Side-chain changes in a minibinder against a cupin domain-containing protein

The target is a cupin domain-containing protein from Actinomycetota, possibly one domain of a longer chain: MKAVFRQDASPVVDDEGVELRLAEIGGGMSAAFVRLPAGADLRPALKGLPDDLCQCPHWGYLLAGRLEMHTAHGRQEYRAGQAVYWAPGHAPVALEDTEYVDFSPTEEFRPVLDHLTGSK

The starting design is a 67-residue minibinder: NEIERTIRRIKRLARYLARLEAELDAAIRKHGGPNSPEARRLVRKIFKTSLKLFAAKRELRKLIAQQ

Predicted starting complex, target first:
Amino acid sequence: MKAVFRQDASPVVDDEGVELRLAEIGGGMSAAFVRLPAGADLRPALKGLPDDLCQCPHWGYLLAGRLEMHTAHGRQEYRAGQAVYWAPGHAPVALEDTEYVDFSPTEEFRPVLDHLTGSK
Amino acid sequence: NEIERTIRRIKRLARYLARLEAELDAAIRKHGGPNSPEARRLVRKIFKTSLKLFAAKRELRKLIAQQ
Repeated sequence: MKAVFRQDASPVVDDEGVELRLAEIGGGMSAAFVRLPAGADLRPALKGLPDDLCQCPHWGYLLAGRLEMHTAHGRQEYRAGQAVYWAPGHAPVALEDTEYVDFSPTEEFRPVLDHLTGSK
Repeated sequence: NEIERTIRRIKRLARYLARLEAELDAAIRKHGGPNSPEARRLVRKIFKTSLKLFAAKRELRKLIAQQ
């Protein structure tokens, strides 16, 4: 059994108010604590991945704000108070200052993490 | 003035970002994927430049709101 505070998770992205903090949470899963200021658009960060989108499934909860999740088939809004499932092939655009936590398989997220940080 | 300077910076960053994206597309074709050292370098530049562009647009909104 494991718990982690956001402030204790590793800050793998922290630039211009865009923040991703990551911690392995057990069971082959990682927790991601995400903050996106209003207007932040992560589609450029995902260029070069398959379909230029994140292919790692996410299960999560929005703590604050509102975002659009963009896919090959369109986009959908999500807002604070919703539990969410984001299937493979997604990219977020914040409509307001947004904060969420999501959970994903550590090994499926690794290529996305390597892409975002420039690691091998 | 500050508004005019910020608009010029936004235009410069947008042009640079477009150029980097074209270079990444070319590097992916040249190397058969996004994992070459050239492509990885471009990915990092694109992400950083996109955030600078976001920040400049945010600054412009603040400056307009102050008028």

Every structure and every effect on binding described here is computed, not measured.

The site takes in an acidic stretch of the target at Asp15 and Glu16, the loops and short helix from Pro37 to Gly48, and the end of the chain from His115 to Lys120. The binder has two helices joined by a loop. Its first helix touches target Lys47, while its second runs across the site and makes most of the contacts. Each mutant is made from, and compared with, the working design, meaning the best one so far.

1. L24D/R40Q. Binder Leu24 rests against target Lys47, and binder Arg40 lies along target Lys120 while hydrogen-bonding to the Ser119 backbone. Predicted affinity falls sharply. The mutant cannot be placed reliably on the target. Losing leucine's nonpolar surface or arginine's reach could each be responsible.

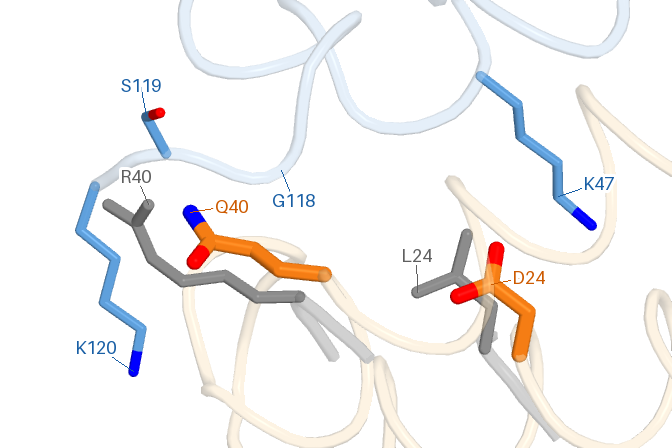
L24D/R40Q, with old side chains in gray, new ones in orange, and target Lys47, Gly118, Ser119 and Lys120 in blue. These views use one predicted model apiece and draw its polar contacts as dashes; the text counts only contacts that most of the models share.

2. F47Y/F54Y. On the binder's second helix, Phe47 touches target Val13 and Ala45, and Phe54 covers target Glu16, Pro37, Gly39 and Ala40. This mutant is a much poorer predicted binder, with no dependable model of the complex. Each ring gains only a hydroxyl, so at least one may lack the room or a polar partner for it.

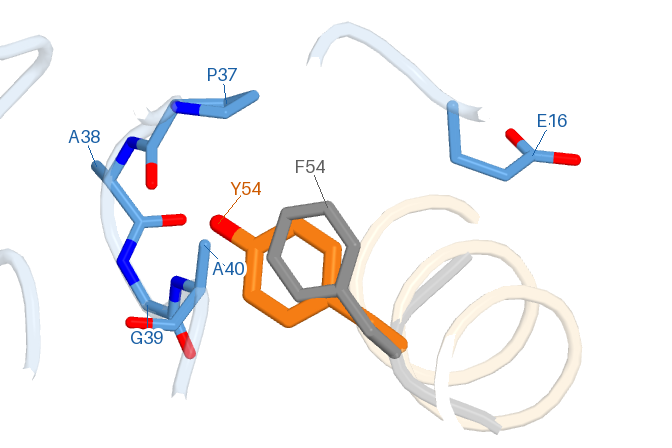
F54Y, laid onto the working design's pose, beside target Glu16 and Pro37 to Ala40.

3. V43Q/R58Y. Binder Val43 sits against target His115, and binder Arg58 holds target Glu16 through a salt bridge and a hydrogen bond to its backbone. The result is a large predicted loss, and the binding mode becomes uncertain. Tyrosine cannot replace the charge pair, a plausible cause, although the glutamine may contribute.

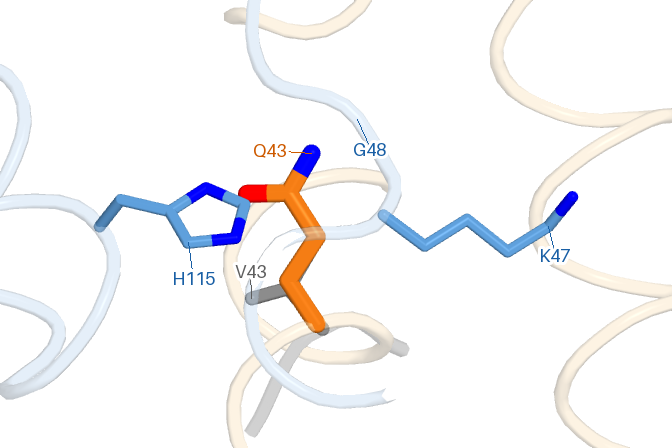
V43Q with target Lys47, Gly48 and His115.

4. L51V/F54Y. Binder Leu51 contacts target Asp15, Glu16 and Val18, a helical turn from where binder Phe54 covers the target's Pro37 loop. Predicted affinity falls. The shorter valine loses Val18, while the tyrosine picks it up and leaves Glu16 and Pro37. Binder Arg58 also loses its bonds to Glu16, which new nonpolar contacts elsewhere apparently fail to offset.

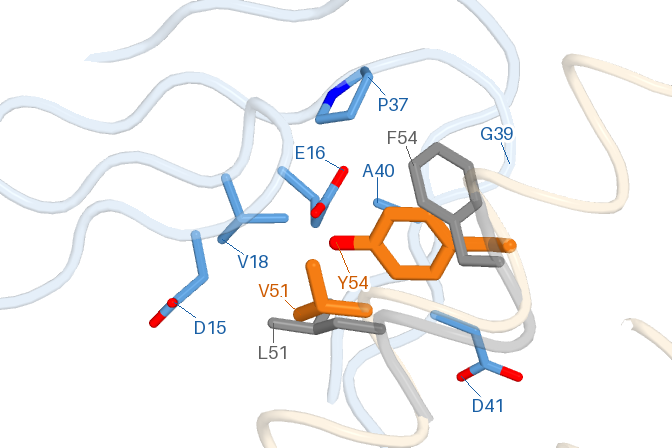
L51V/F54Y among target Asp15, Glu16, Val18, Pro37 and Gly39 to Asp41.

5. V43I/R58K. These changes affect the binder valine beside target His115 and the arginine bonded to target Glu16. The mutant is a poorer predicted binder. Isoleucine keeps the His115 contact, but lysine finds no lasting partner. Positive charge alone may be insufficient at binder position 58, where arginine offers more reach and a broader hydrogen-bonding group, though neither change is isolated.

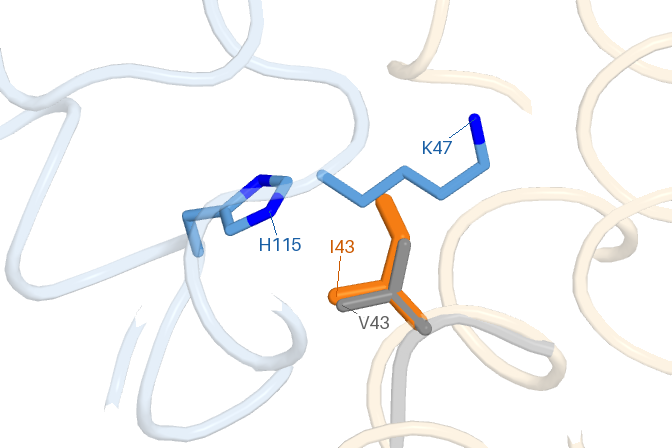
V43I next to target Lys47 and His115.

6. N35E. Asn35, in the binder's loop, has no consistent contact with the target. Predicted affinity is essentially unchanged, and the change is not kept. Glutamate finds no stable partner either, suggesting that its charge stays in solvent.

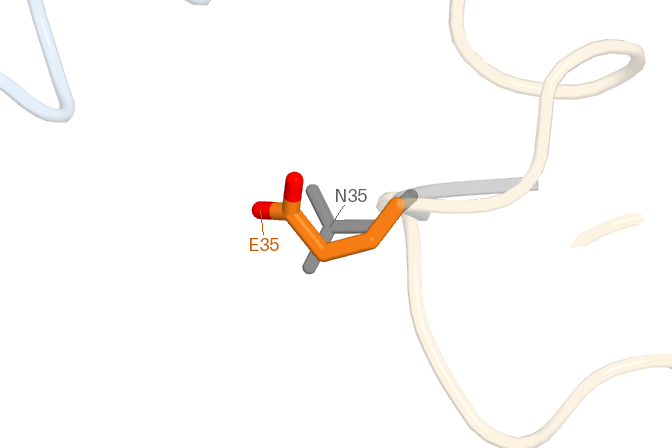
N35E, with no target residue near enough to be drawn.

7. V43E. Binder Val43 presents a small nonpolar surface to target His115. Predicted affinity falls steeply. Glutamate keeps that contact and even hydrogen-bonds to the histidine, so the contacts do not explain the loss. A carboxylate may be costly to desolvate here, or unwelcome near the target's backbone carbonyls.

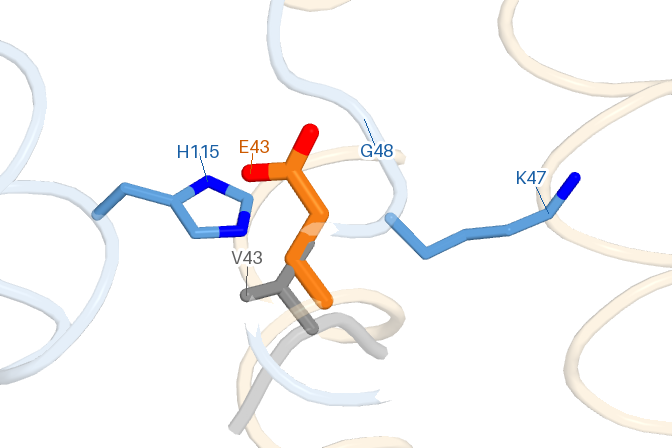
V43E with target Lys47, Gly48 and His115.

8. E21R. Glu21, on the binder's first helix, lies against target Lys47. Reversing its charge brings a large predicted loss. No trustworthy pose emerges, but repulsion between the new arginine and that lysine is a likely reason.

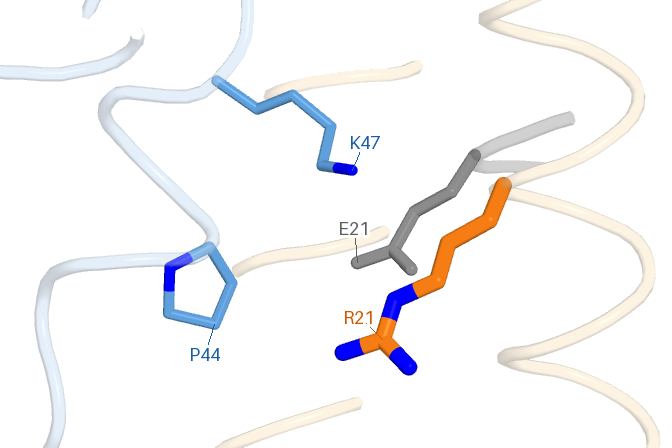
E21R near target Pro44 and Lys47.

9. L51I. Binder Leu51 fits against target Asp15, Glu16 and Val18. With its isomer in place, predicted affinity falls. Isoleucine touches the same residues, so the cause is not evident from the contacts. Like valine in mutant 4, it branches close to the backbone, which may suit this helix and surface less well.

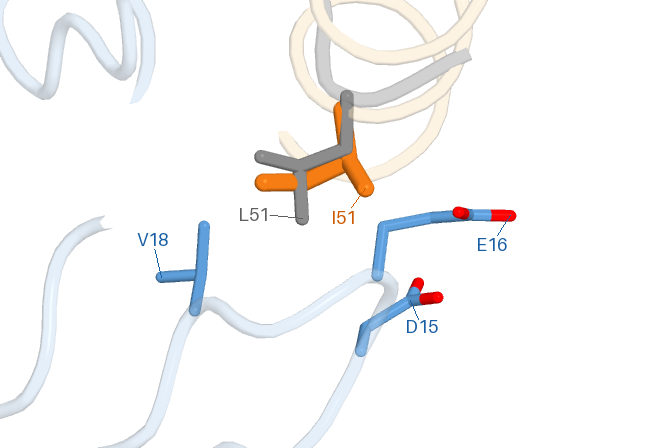
L51I against target Asp15, Glu16 and Val18.

10. P34Q/R58M. Pro34 in the binder's loop touches target Gly48, while binder Arg58 pairs with target Glu16. The mutant is a far poorer predicted binder and adopts a different pose. The glutamine touches target Ala45 and hydrogen-bonds to His115 and the Pro44 backbone, while the methionine makes no persistent contact. Losing the proline's rigidity or the arginine's anchor may let the binder shift.

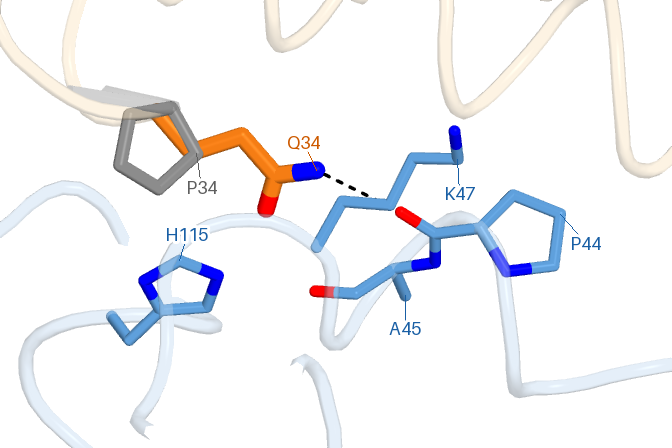
P34Q, with the old binder laid onto the new pose, beside target Pro44, Ala45, Lys47 and His115.

11. R40W. Binder Arg40 meets the target's tail at Lys120 and the Ser119 backbone. The predicted loss is large. Tryptophan still leans on Lys120 but lacks the Ser119 hydrogen bond, and binder Arg58 loses its bond to the target's Glu16 backbone. A bulky, rigid ring may disturb how the whole helix sits.

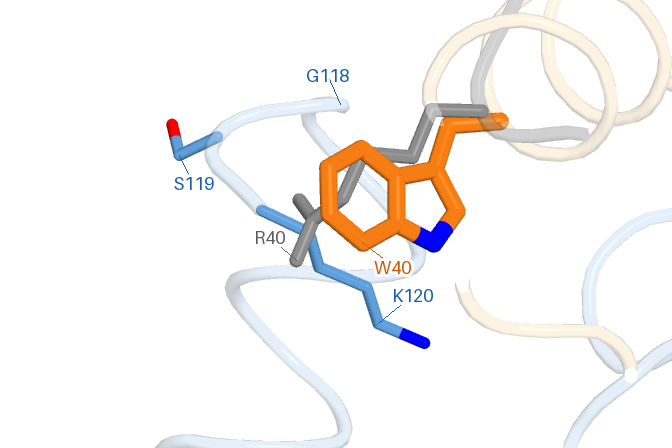
R40W alongside target Gly118, Ser119 and Lys120.

12. E21R/L24G. Binder Glu21 and Leu24 both contact target Lys47. Predicted affinity falls a long way, leaving no reliable pose. E21R is already damaging alone, so glycine's share is unknown, although it removes a nonpolar side chain and tends to weaken helices.

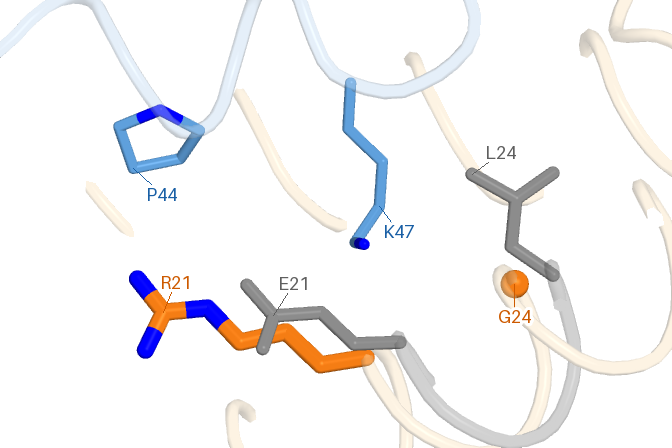
E21R/L24G near target Pro44 and Lys47.

13. V43R. The working design is still the starting sequence, with Val43 against target His115. Predicted affinity rises, and this mutant becomes the working design. Arginine keeps the contact, hydrogen-bonds to the histidine side chain and reaches the backbone of target His115 and Lys120. Binder Asn35 now touches Lys120, and binder Phe47 adds target Leu42 and Leu116. A long hydrogen-bond donor seems to suit the carbonyls here, which would also fit the predicted loss with glutamate.

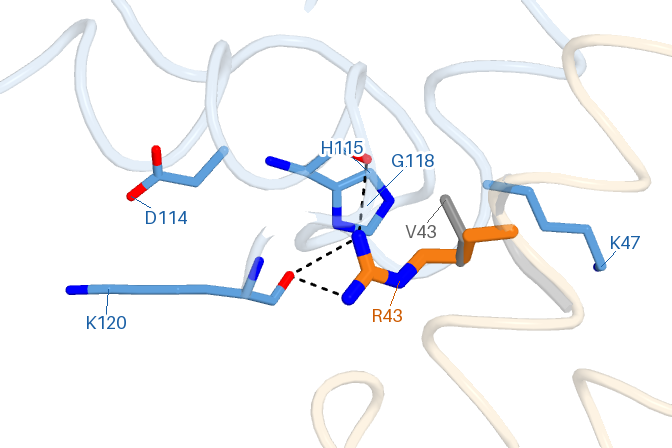
V43R among target Lys47, Asp114, His115, Gly118 and Lys120.

14. R40S/R43Q. Binder Arg40 now lies against target Gly118 and Lys120, and binder Arg43 bonds to His115 and Lys120. The outcome is a predicted loss. Serine only grazes Lys120. Glutamine hydrogen-bonds to the His115 and Lys120 side chains but not their backbone, and some packing elsewhere disappears. Shorter reach at either position is a reasonable explanation.

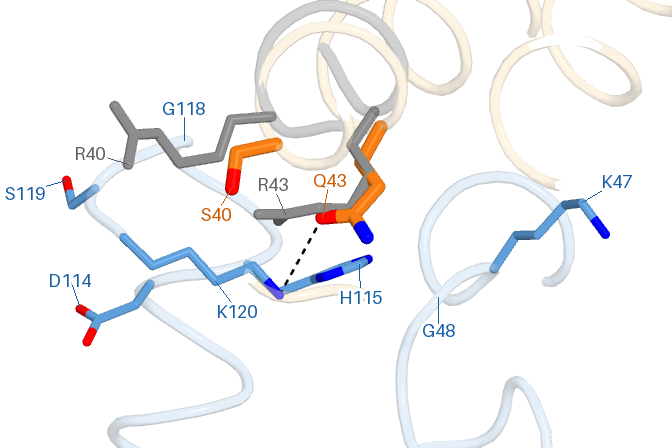
R40S/R43Q with target Lys47, Gly48, Asp114, His115 and Gly118 to Lys120.

15. F47Y/S50N. Binder Phe47 occupies a nonpolar patch formed by target Val13, Leu42, Ala45 and Leu116, and binder Ser50 abuts target Pro44. This is a much poorer predicted binder, whose placement is uncertain. Both mutants carrying F47Y fare badly, hinting that the patch rejects a hydroxyl, but asparagine could also crowd Pro44.

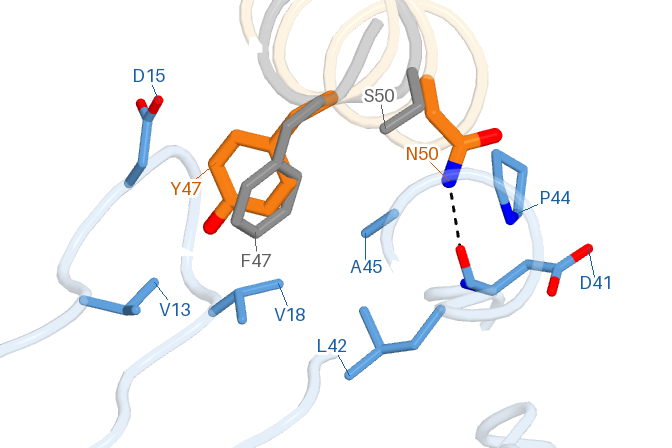
F47Y/S50N amid target Val13, Asp15, Val18, Asp41, Leu42, Pro44 and Ala45.

16. F47L/F54Q. Binder Phe47 sits in that same patch, and binder Phe54 spans target Glu16, Pro37, Gly39 and Ala40. The pair gives a predicted gain and joins V43R in the working design. Leucine retains only target Ala45, while glutamine meets target Ala40 and Asp41 and hydrogen-bonds to the Asp41 backbone. Binder Arg58 gains target Pro37 and a bond to the Ala38 backbone, and binder Pro34 reaches target His115, though Arg43 loses its bond to that side chain. The target loop may prefer polar partners to an aromatic cover, but neither change can be credited alone.

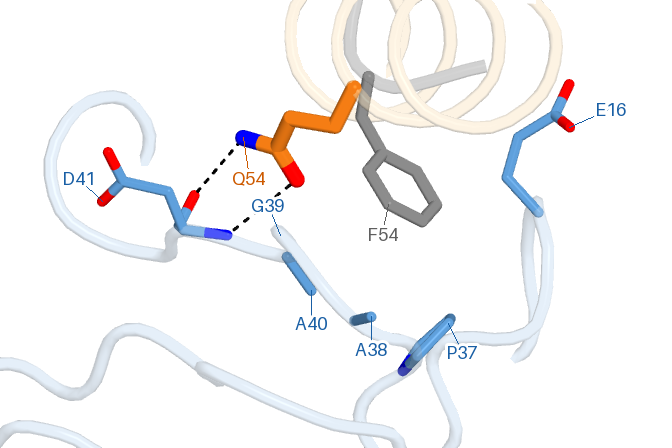
F54Q beside target Glu16 and Pro37 to Asp41.

17. K48H. Binder Lys48 only brushes target Asp15. Predicted affinity holds about level, so lysine stays. Histidine forms a hydrogen bond to Asp15, which perhaps just compensates for the lost attraction between opposite charges.

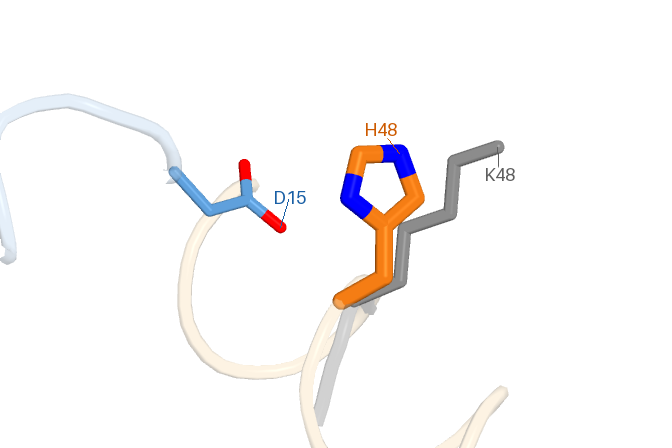
K48H next to target Asp15.

18. L47I. Binder Leu47 rests on target Ala45. Predicted affinity falls sharply. Isoleucine adds target Leu116, and binder Arg43 regains its bond to the His115 side chain. However, the hydrogen bonds from binder Arg43 and Arg58 to the target backbone at His115 and Ala38 disappear, as does the Pro34 contact with His115. Branching near the backbone may shift the helix enough to disturb both ends of the interface.

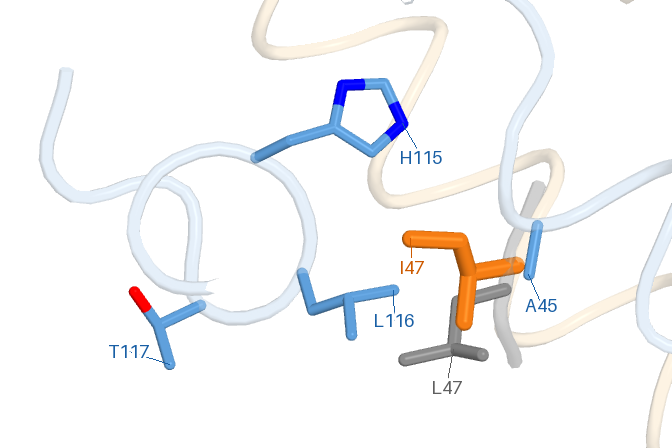
L47I with target Ala45, His115, Leu116 and Thr117.

19. R40K/R43M. Binder Arg40 lies along target Lys120, and binder Arg43 bonds to the backbone of His115 and Lys120. A large predicted loss follows. Lysine scarcely reaches Lys120, and methionine touches target Gly48 and His115 without hydrogen bonds. Farther along, binder Arg58 lets go of target Ala38. Keeping only charge at one position and length at the other seems insufficient to replace the arginines.

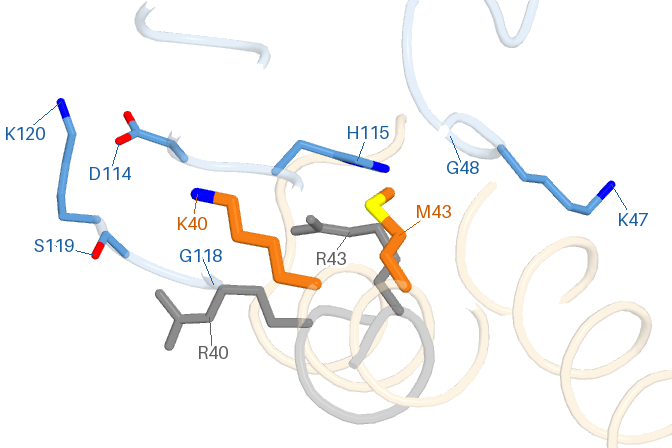
R40K/R43M with target Lys47, Gly48, Asp114, His115 and Gly118 to Lys120.

The best design is mutant 16, which carries V43R/F47L/F54Q and is a far better predicted binder than the start, with a confidently modelled interface: NEIERTIRRIKRLARYLARLEAELDAAIRKHGGPNSPEARRLRRKILKTSLKLQAAKRELRKLIAQQ

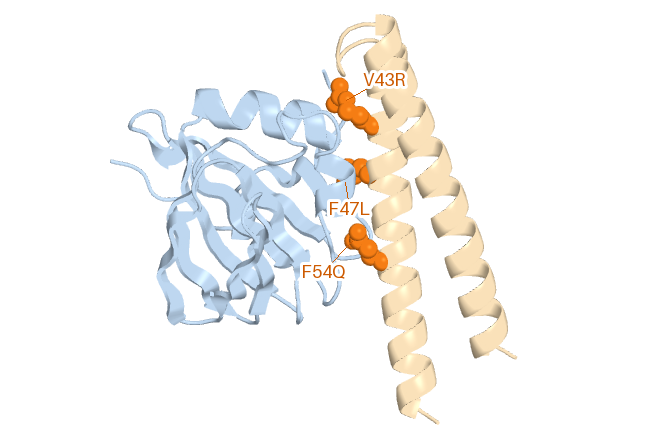
The final complex, with the target in pale blue, the binder in pale orange and the V43R/F47L/F54Q side chains as orange spheres.

The predictions favor a helix that hydrogen-bonds to the target's backbone at both ends of a compact nonpolar centre. At one end, binder Arg43 reaches target His115 and Lys120, the only predicted gain traced to a single change. Binder Arg40 is favored beside it, and binder Arg44, never varied, bonds to target Gly118. At the other end, binder Arg58 engages target Glu16 and Ala38, and binder Gln54, introduced together with Leu47, engages target Asp41.

In the centre, the predictions favor leucine at binder positions 47 and 51, facing target Ala45 and Val18 respectively, with binder Ile46 and Ser50 against target Pro44. On the first helix, they favor keeping acidic and nonpolar partners for target Lys47, supplied by Glu21, Leu24 and the untested Asp25, which forms a salt bridge in the final model.

They disfavor arginine at binder position 21, tryptophan at 40, glutamate at 43 and isoleucine at 47 or 51. Tyrosine at 47 or 54 and replacements for Arg58 also look unfavorable, though these appear only in paired changes. An extra contact does not ensure a predicted gain, and it seems a poor trade when it costs hydrogen bonds to the target's backbone.